Tuning a nanobody against a bacterial glutaredoxin

The site on this bacterial glutaredoxin poses a mixed chemical problem. Its loops present aromatic rings, an arginine and exposed backbone groups, while a neighbouring helix sets hydrophobic side chains among acidic ones. A binder, here a nanobody, has to cover the nonpolar surface without leaving charges or hydrogen-bonding groups buried and unpartnered.

Target sequence: MPLIKIYTWNYCPYCVRAKRFFEEKGWTYEEVNLDGKDDEMQKLIEKTHHRTVPQIFIGEVFIGGYTDMMEKERSGELAKIVENQ

Starting nanobody: QVQLVESGGGLVQAGGSLRLSCAASGRIPSNYEIGWFRRAPGKEREFVATILLINDMTFYTDSVKGRFTISRDHAKNTVSLQMNSLRPEDTAVYYCAAGRWGYEGDTEENYDYWGQGTRVTVSA

Predicted starting complex, target first:
């Protein structure tokens, strides 16, 4: 099972939904809450070119946000990404 | 007390260009972005483009990519939207807005400051 990392802020409904999805799948994950850590958020945005939270990684693969993840779930791509780690 | 004042709207023929400007007064935190929304008649206000104050990275909605360019003048504390290859579908009131970097799925709730808008009309 690859490391799942999710970058979040407080009061983020789609962050909550993403974490709930992981929990329903039985997937463990690491949450990195970036509230008060603007330097780290800036570095993340520069790395991913994605300016919103959540930002989700499965292993070294950047998934995107919640919507991107759910599109990959519906297509079956998400399962392949998890299996190929 | 942050105030945002737009200028540069007007009437232009399809294929033409306009440059919108947003003058910001007051102090805006560096973890904010300044961007543009637009409201076409009978539609909800939609995101157009934004620039992050911390590093000047820019983001655009798909329908304007390659045609619109957002930029920032640090000396004048202004944000500009250069609009090229305008289409009748770009007709709208354009609003400058400032807010902290966004949450996915949120639109207007993350923006603390709004201008009153400038009208852009693109004729066929």
């Amino acid at each position: 099972m690859p490391l799942i990392k999710i970058y979040t802020w407080n009061y983020c409904p789609y962050c909550v939904r993403a974490k709930r999805f992981f929990e329903e799948k039985g997937w463990t994950y690491e949450e990195v809450n970036l509230d008060g850590k603007d330097d780290e958020m800036q570095k993340l945005i520069e790395k991913t070119h994605h300016r919103t939270v959540p930002q989700i990684f499965i292993g070294e693969v950047f998934i995107g946000g919640y919507t991107d993840m759910m599109e990959k779930e519906r297509s079956g791509e998400l399962a392949k990404i998890v299996e190929n780690q | 007390q942050v105030q945002l004042v737009e200028s540069g709207g007007g009437l232009v023929q399809a294929g033409g260009s306009l440059r919108l400007s947003c003058a910001a007064s007051g102090r805006i935190p560096s973890n904010y972005e300044i961007g543009w929304f637009r409201r076409a008649p009978g539609k909800e206000r939609e995101f157009v483009a934004t620039i992050l104050l911390i590093n000047d990275m820019t983001f655009y909605t798909d329908s304007v990519k390659g045609r619109f360019t957002i930029s920032r003048d640090h000396a004048k504390n202004t944000v500009s939207l250069q609009m090229n290859s305008l289409r009748p579908e770009d007709t709208a009131v354009y609003y400058c807005a400032a807010g902290r970097w966004g949450y996915e799925g949120d639109t207007e709730e993350n923006y603390d400051y709004w201008g009153q808008g400038t009208r852009v009309t693109v004729s066929a």

Every structure and effect described here comes from computational prediction, not measurement. Residues are numbered sequentially along each chain, without an antibody numbering scheme. Each mutant is made from the working design, the best so far, and its changes carry forward only if it improves on that design.

The first mutant is Thr50→Arg in CDR2, where the threonine rests against target Arg51. Predicted affinity falls. The new arginine still touches Arg51, as binder Leu52 now does too, but two positive charges lie close together and probably repel.

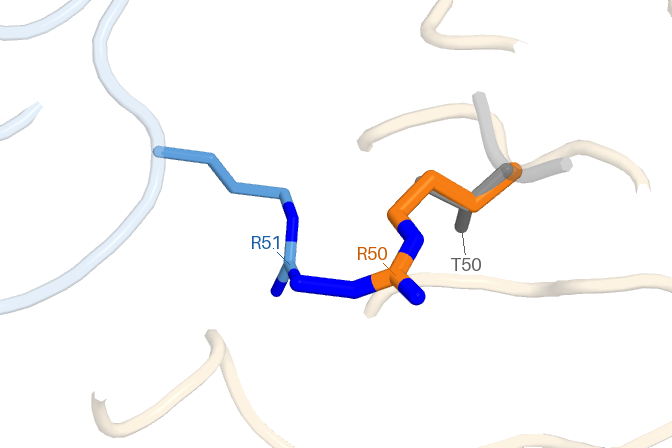
Thr50→Arg beside target Arg51, with the old side chain in gray, the new one in orange and the target in blue. Only one of the repeated predictions is pictured each time, with dashes for its possible hydrogen bonds; a bond that most other predictions lack is treated as absent in the text.

Gly102→Asn adds a side chain in CDR3, where the glycine only grazes target Trp9, Arg51, Thr52 and Val53. The change is predicted to be harmless, with no gain. Asn102 makes a backbone hydrogen bond with target Val53 and binder Tyr103 reaches target Tyr11, while binder Arg100 leaves target Trp9. These shifts may cancel.

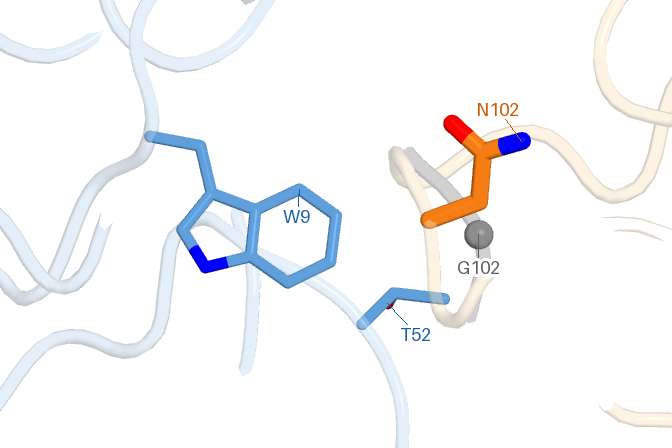
Gly102→Asn with target Trp9 and Thr52.

Phe59→Ser removes a CDR2 ring that lies against target His49 and Arg51. This is predicted to be harmful. Serine keeps only the Arg51 contact, and binder Leu52, Asn55 and Met57 lose contacts at target Ile45 and Glu46. The ring seems to help seat CDR2 on the helix, and a new salt bridge from binder Asp106 to target Arg51 does not compensate.

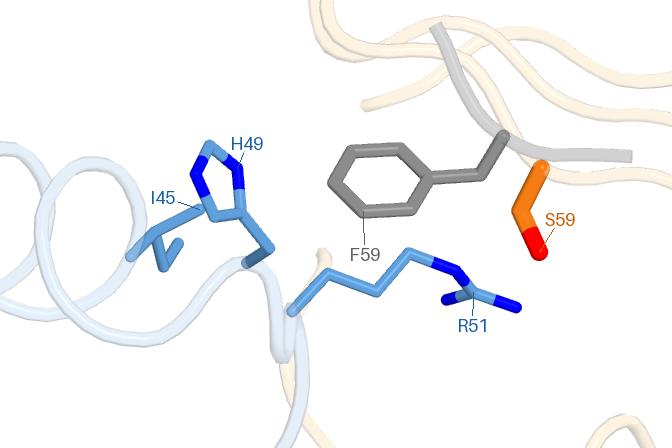
Phe59→Ser with target Ile45, His49 and Arg51.

Gly102→Ser returns to the glycine that skims target Trp9, Arg51, Thr52 and Val53. Predicted affinity holds steady. Serine touches the same residues just as lightly, and binder Tyr103 again picks up target Tyr11. There appears to be room for a small polar side chain, but little for it to do.

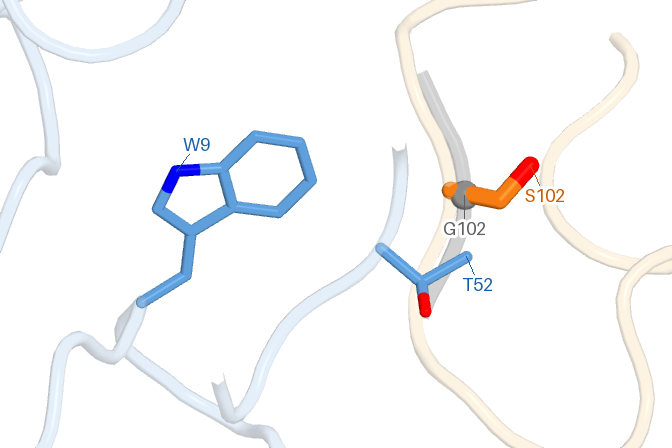
Gly102→Ser with target Trp9 and Thr52.

Arg100→Asp and Tyr111→Lys come together in CDR3. The arginine lies on target Trp9, and the tyrosine brushes target Arg51. With this pair, predicted affinity falls. Neither new residue keeps a steady hold on the target. Uncovering Trp9 is a plausible cost, as is a lysine in the vicinity of Arg51, but the two effects cannot be separated.

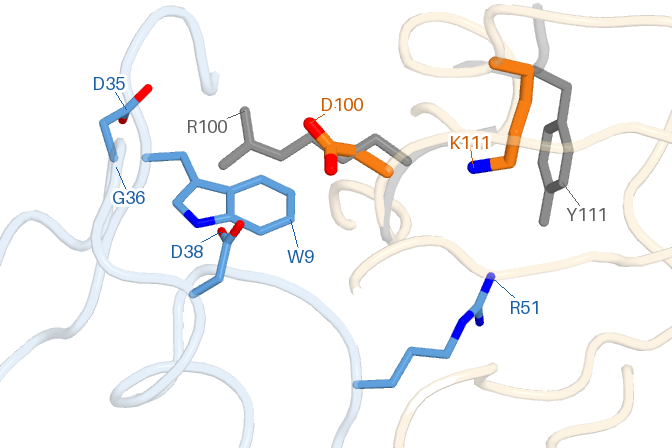
Arg100→Asp and Tyr111→Lys with target Trp9, Asp35, Asp38 and Arg51.

Ile28→Thr alters a CDR1 residue that has no lasting contact with the target. Predicted affinity rises, and Thr28 enters the working design. The threonine makes no lasting contact either, so the contacts do not explain the gain. An indirect effect on loop shape is possible.

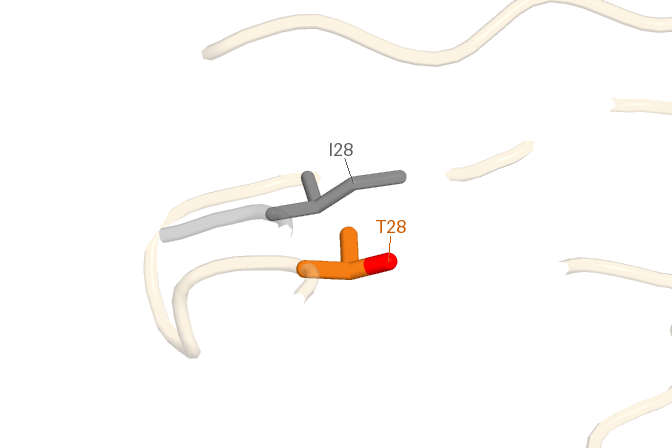
Ile28→Thr, with no target residue near enough to be drawn.

The next mutant combines Gly102→Phe with Tyr103→Ala. In the working design, Gly102 now shares a backbone hydrogen bond with target Val53, while Tyr103 covers target Trp9, Cys12 and Val53 and hydrogen-bonds to the backbone of Asn10. The combination is predicted to be harmful. Phe102 preserves the backbone bond, but Ala103 only grazes target Thr52 and Val53. Losing the ring at 103 is the likelier cause, and a ring one position earlier does not appear to replace it.

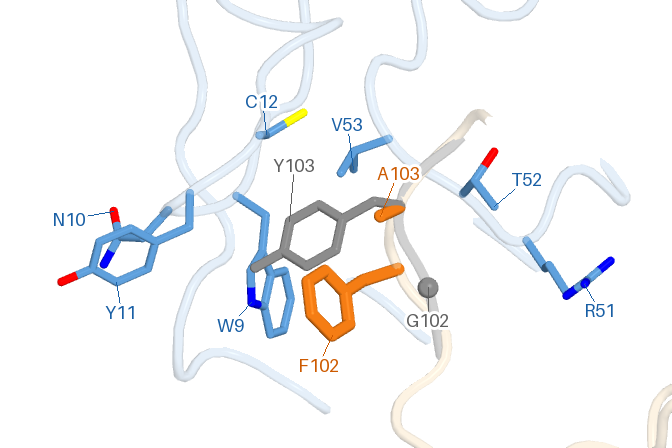
Tyr103→Ala and Gly102→Phe with target Trp9, Asn10, Cys12 and Val53.

Ile54→Leu reshapes a CDR2 side chain touching target Gln42, and Tyr103→Phe takes the hydroxyl off the ring that sits by target Trp9, Asn10, Cys12 and Val53. Predicted affinity falls sharply. Leu54 still meets Gln42, and Phe103 lies on target Trp9, Tyr11 and Cys12 without the bond to Asn10. Binder Arg100 gains a salt bridge to target Asp35, while binder Glu33 loses its packing against target Arg51. These modest shifts do not readily explain so large a loss.

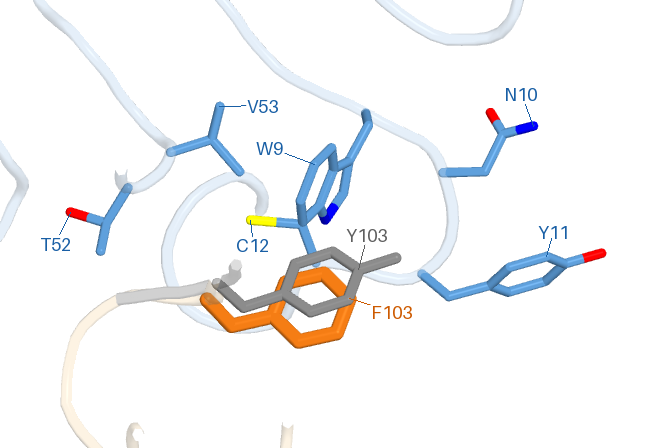
Tyr103→Phe, one change of the pair, with target Trp9, Asn10, Tyr11 and Cys12.

Phe59→Leu is paired with Glu104→Tyr. The phenylalanine touches target His49 and Arg51. The CDR3 glutamate nestles against target Tyr14, Gly65 and Tyr66, pairs backbone to backbone with Val53, and hydrogen-bonds to the backbone of Tyr66 and Thr67 and to the Thr67 side chain. The mutant is predicted to be very harmful. It cannot be placed reliably on the target, so its contacts are unknown. Loss of the glutamate's hydrogen bonds is a reasonable suspect, though the leucine may contribute.

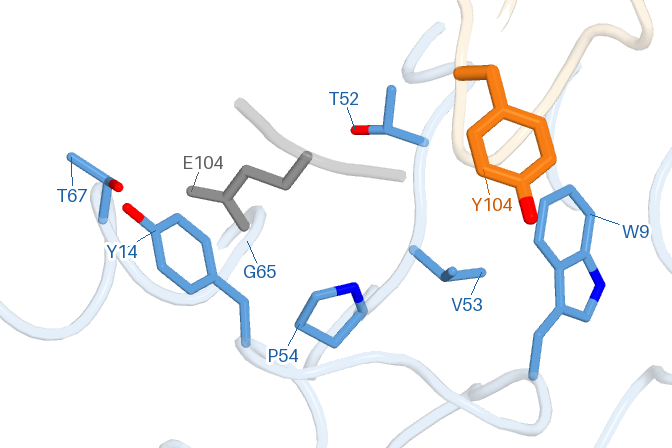
Glu104→Tyr, laid onto the earlier design's pose, with target Tyr14, Val53, Gly65 and Thr67.

Asn31→Asp and Gly102→Arg introduce two charges. Asn31, in CDR1, hydrogen-bonds to target Asp38, and Gly102 bonds to the backbone of target Val53. Predicted affinity falls. Arg102 retains the backbone bond and binder Tyr103 gains contacts with target Tyr11, but Asp31 puts a carboxylate next to that of Asp38. Trading a hydrogen bond for repulsion probably hurts, although the arginine is not tested alone.

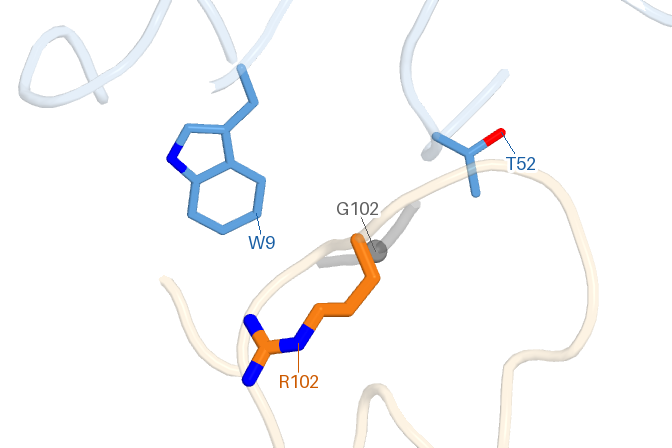
Gly102→Arg with target Trp9 and Thr52.

Tyr103→Phe now comes by itself, at the ring that covers target Trp9, Cys12 and Val53 and bonds to the Asn10 backbone. It is predicted to be harmless, and the working design stays as it is. Phenylalanine keeps the packing and adds target Tyr11, while binder Glu33 and Phe47 lose packing against target Arg51. The hydroxyl therefore looks dispensable. This also points to Ile54→Leu, alone or in combination with Phe103, as the source of that earlier pair's steep loss.

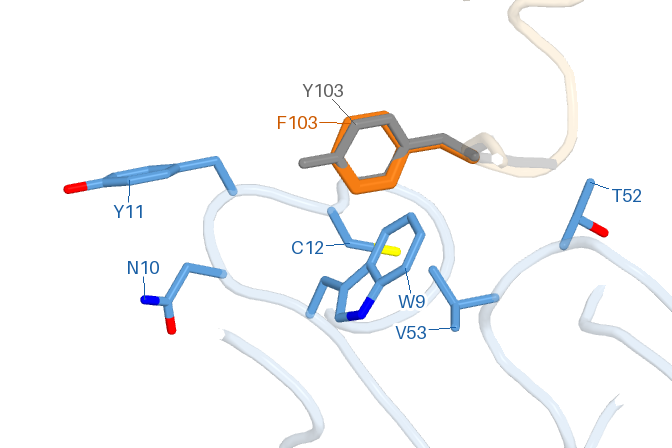
Tyr103→Phe with target Trp9, Asn10, Tyr11, Cys12 and Val53.

Ile54→Tyr and Trp101→Tyr both face the target helix, where the isoleucine touches Gln42 and the tryptophan lies on Met41 and Ile45. Predicted affinity is essentially unchanged. Both tyrosines hydrogen-bond to target Gln42, Tyr54 to its backbone, and Tyr101 keeps Ile45 but not Met41. Binder Met57 leaves target Ile45, and binder Tyr103 loses its bond to target Asn10. New polar contacts may roughly repay what is lost.

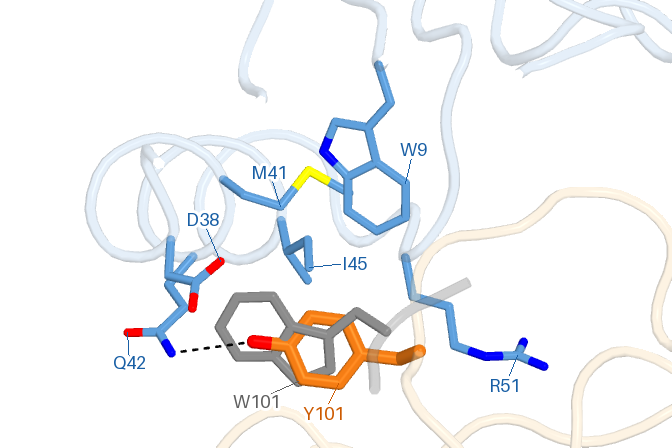
Trp101→Tyr with target Trp9, Met41, Gln42 and Ile45.

Asn55→Phe and Tyr103→Trp enlarge two side chains. Asn55, in CDR2, hydrogen-bonds to target Glu46, and Tyr103 engages target Trp9, Asn10, Cys12 and Val53. The pair is predicted to be helpful, and both changes join the working design. Phe55 spreads across target Asp38, Met41, Gln42 and Ile45, while Trp103 stays on target Trp9 and Cys12 and bonds to the Tyr11 backbone. Binder Ile54 reaches target Asp38, binder Leu52 leaves target Ile45, and packing against target Arg51 passes from binder Glu33 and Phe47 to Leu52 and Trp101. Broader cover of the helix by Phe55 is an attractive explanation, but this mutant cannot assign the credit.

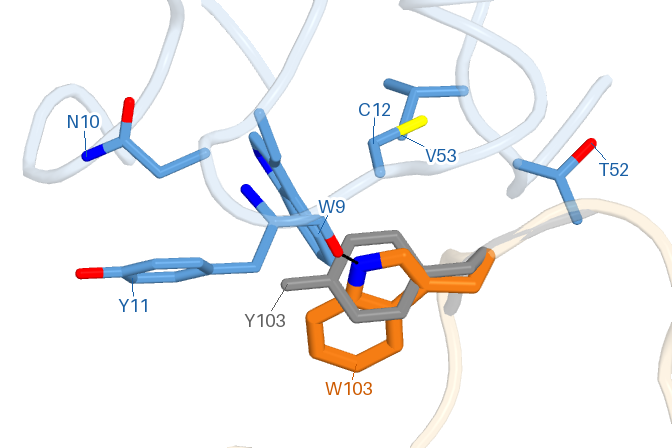
Tyr103→Trp with target Trp9, Asn10, Tyr11 and Cys12.

Gly102→Ala and Gly105→Asn replace two CDR3 glycines, the first bonded to the backbone of target Val53 and the second just brushing target Tyr14. A steep fall in predicted affinity follows. Asn105 lies against Tyr14 and bonds to target Thr67, and binder Arg100 gains target Trp9 and Asp35. However, Ala102 loses the Val53 bond, binder Trp103 loses its bond to target Tyr11, and binder Trp101 leaves target Arg51. Glycine allows backbone shapes that other residues resist, so the loop may be distorted. Since position 102 tolerates serine and asparagine in the starting design, suspicion leans toward 105 or the combination.

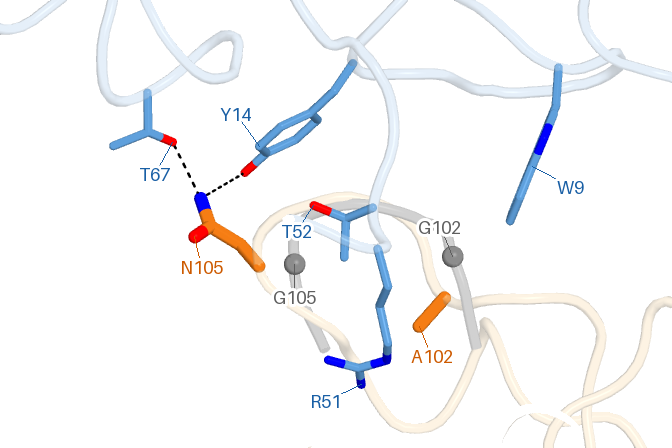
Gly102→Ala and Gly105→Asn with target Trp9, Tyr14, Arg51, Thr52 and Thr67.

Phe55→Ile puts a branched aliphatic group in place of the ring spanning target Asp38, Met41, Gln42 and Ile45. The change is predicted to be strongly harmful. Isoleucine touches target Gln42, Ile45 and Glu46 but misses Asp38 and Met41. Binder Ile54, Phe59 and Trp101 also lose contacts, though Asn31 and Phe47 gain some. Hydrophobicity alone seems insufficient here, and the reach and flat face of the ring probably matter.

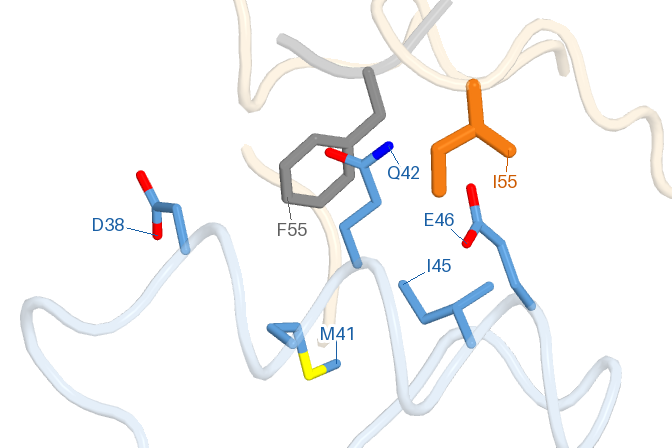
Phe55→Ile with target Asp38, Met41, Gln42, Ile45 and Glu46.

Trp103→Ala comes with Asp106→Asn. The tryptophan covers target Trp9 and Cys12 and bonds to the Tyr11 backbone, whereas the CDR3 aspartate has no stable target contact. Predicted affinity falls. Ala103 scarcely reaches target Thr52 and Val53, and Asn106 finds no partner. As in the earlier pair containing Ala103, the missing ring is the likely cause.

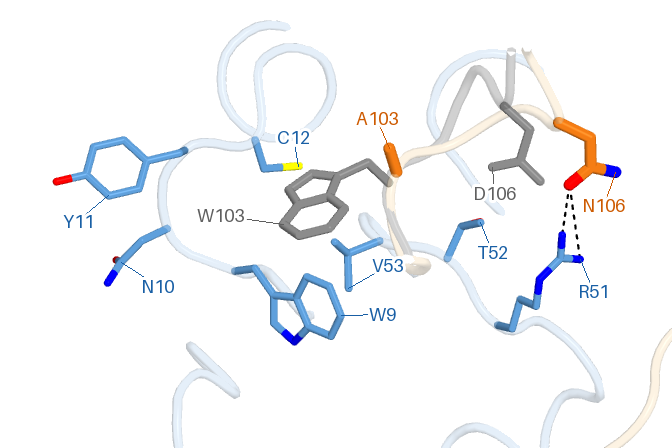
Trp103→Ala and Asp106→Asn with target Trp9, Tyr11, Cys12, Thr52 and Val53.

Trp103→Tyr and Asp106→Gln alter the same two residues, one engaged with target Trp9, Tyr11 and Cys12 and the other without a steady partner. Predicted affinity rises, and the working design takes both changes. Tyr103 keeps a ring on Trp9 and Cys12, binder Arg100 settles back onto target Trp9, and Gln106 makes no stable contact. The smaller ring may leave room for Arg100, or removing the charge at 106 may act indirectly. Neither change is isolated.

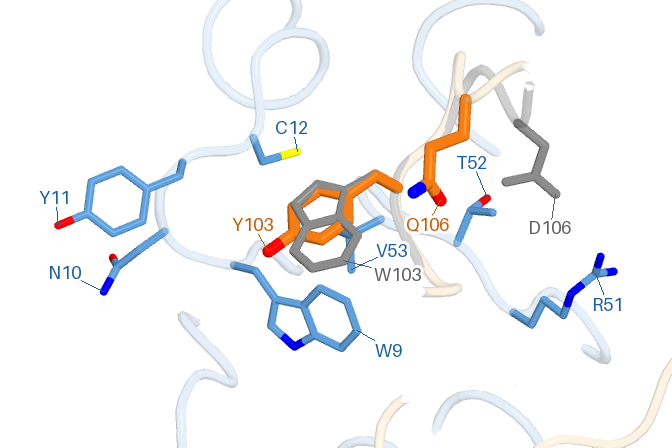
Trp103→Tyr and Asp106→Gln with target Trp9, Tyr11, Cys12 and Arg51.

Glu33→Arg reverses the charge of the CDR1 residue that forms a salt bridge with target Arg51. This is predicted to be severely harmful. No dependable arrangement of the complex emerges. The likely reason is that an attraction to Arg51 becomes a repulsion, in keeping with the result for arginine at binder position 50.

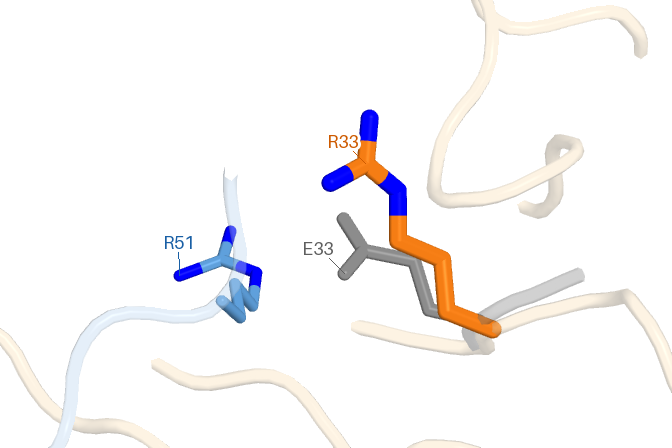
Glu33→Arg, laid onto the earlier design's pose, with target Arg51.

Glu104→Tyr, on its own, replaces the glutamate that lies against target Tyr14, Gly65 and Tyr66 and hydrogen-bonds to Val53, Tyr66 and Thr67. Predicted affinity falls a long way. Tyrosine retains only the Tyr14 contact, and binder Arg100 slips off target Trp9. A carboxylate is well suited to accepting hydrogen bonds from backbone NH groups at the start of a helix, and a bulky neutral ring presumably cannot fill that role.

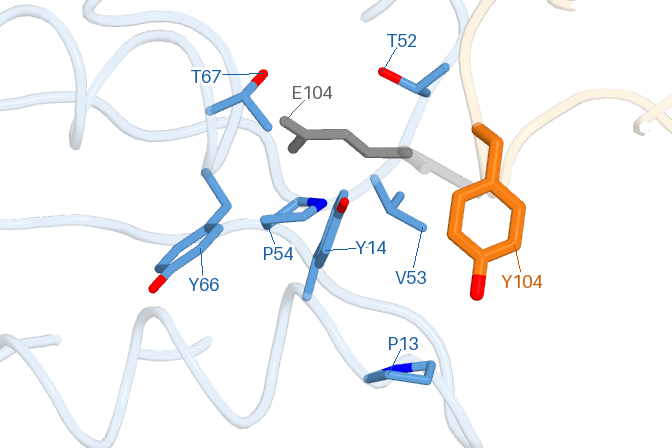
Glu104→Tyr with target Tyr14, Val53, Tyr66 and Thr67.

The best design overall carries Ile28→Thr, Asn55→Phe and Asp106→Gln, with position 103 back at its original tyrosine. Its predicted affinity is far above that of the starting nanobody, and its interface is modelled with confidence.

Final nanobody: QVQLVESGGGLVQAGGSLRLSCAASGRTPSNYEIGWFRRAPGKEREFVATILLIFDMTFYTDSVKGRFTISRDHAKNTVSLQMNSLRPEDTAVYYCAAGRWGYEGQTEENYDYWGQGTRVTVSA

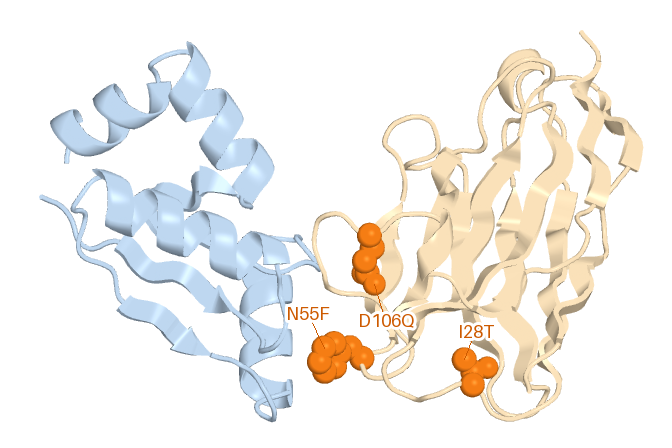
The whole final complex, with the target in pale blue, the binder in pale orange and the side chains that differ from the start as orange spheres.

Against this target, the predictions favor a binder with two acidic anchors: Glu33 opposite target Arg51, and Glu104 at the backbone of target Tyr66 and Thr67. They also favor aromatic rings, with Phe55 across the target helix from Asp38 to Ile45, Phe59 by target Ile45 and Arg51, and a ring at 103 over target Trp9 and Cys12, where tyrosine serves but its hydroxyl appears optional. Binder Leu52, Ile54, Met57, Arg100 and Trp101 fill in the packing, and the backbone at 102 and 104 pairs with target Val53. Binder Thr28 and Gln106 belong to the favored design without any steady contact to explain their place.

The predictions disfavor positive charge near target Arg51, tyrosine in place of binder Glu104, and isoleucine at 55 or serine at 59. Less certainly, because the evidence comes from paired changes, they also argue against aspartate at binder position 31 or 100, leucine at 54, alanine at 103, and replacing the glycines at 102 and 105 together.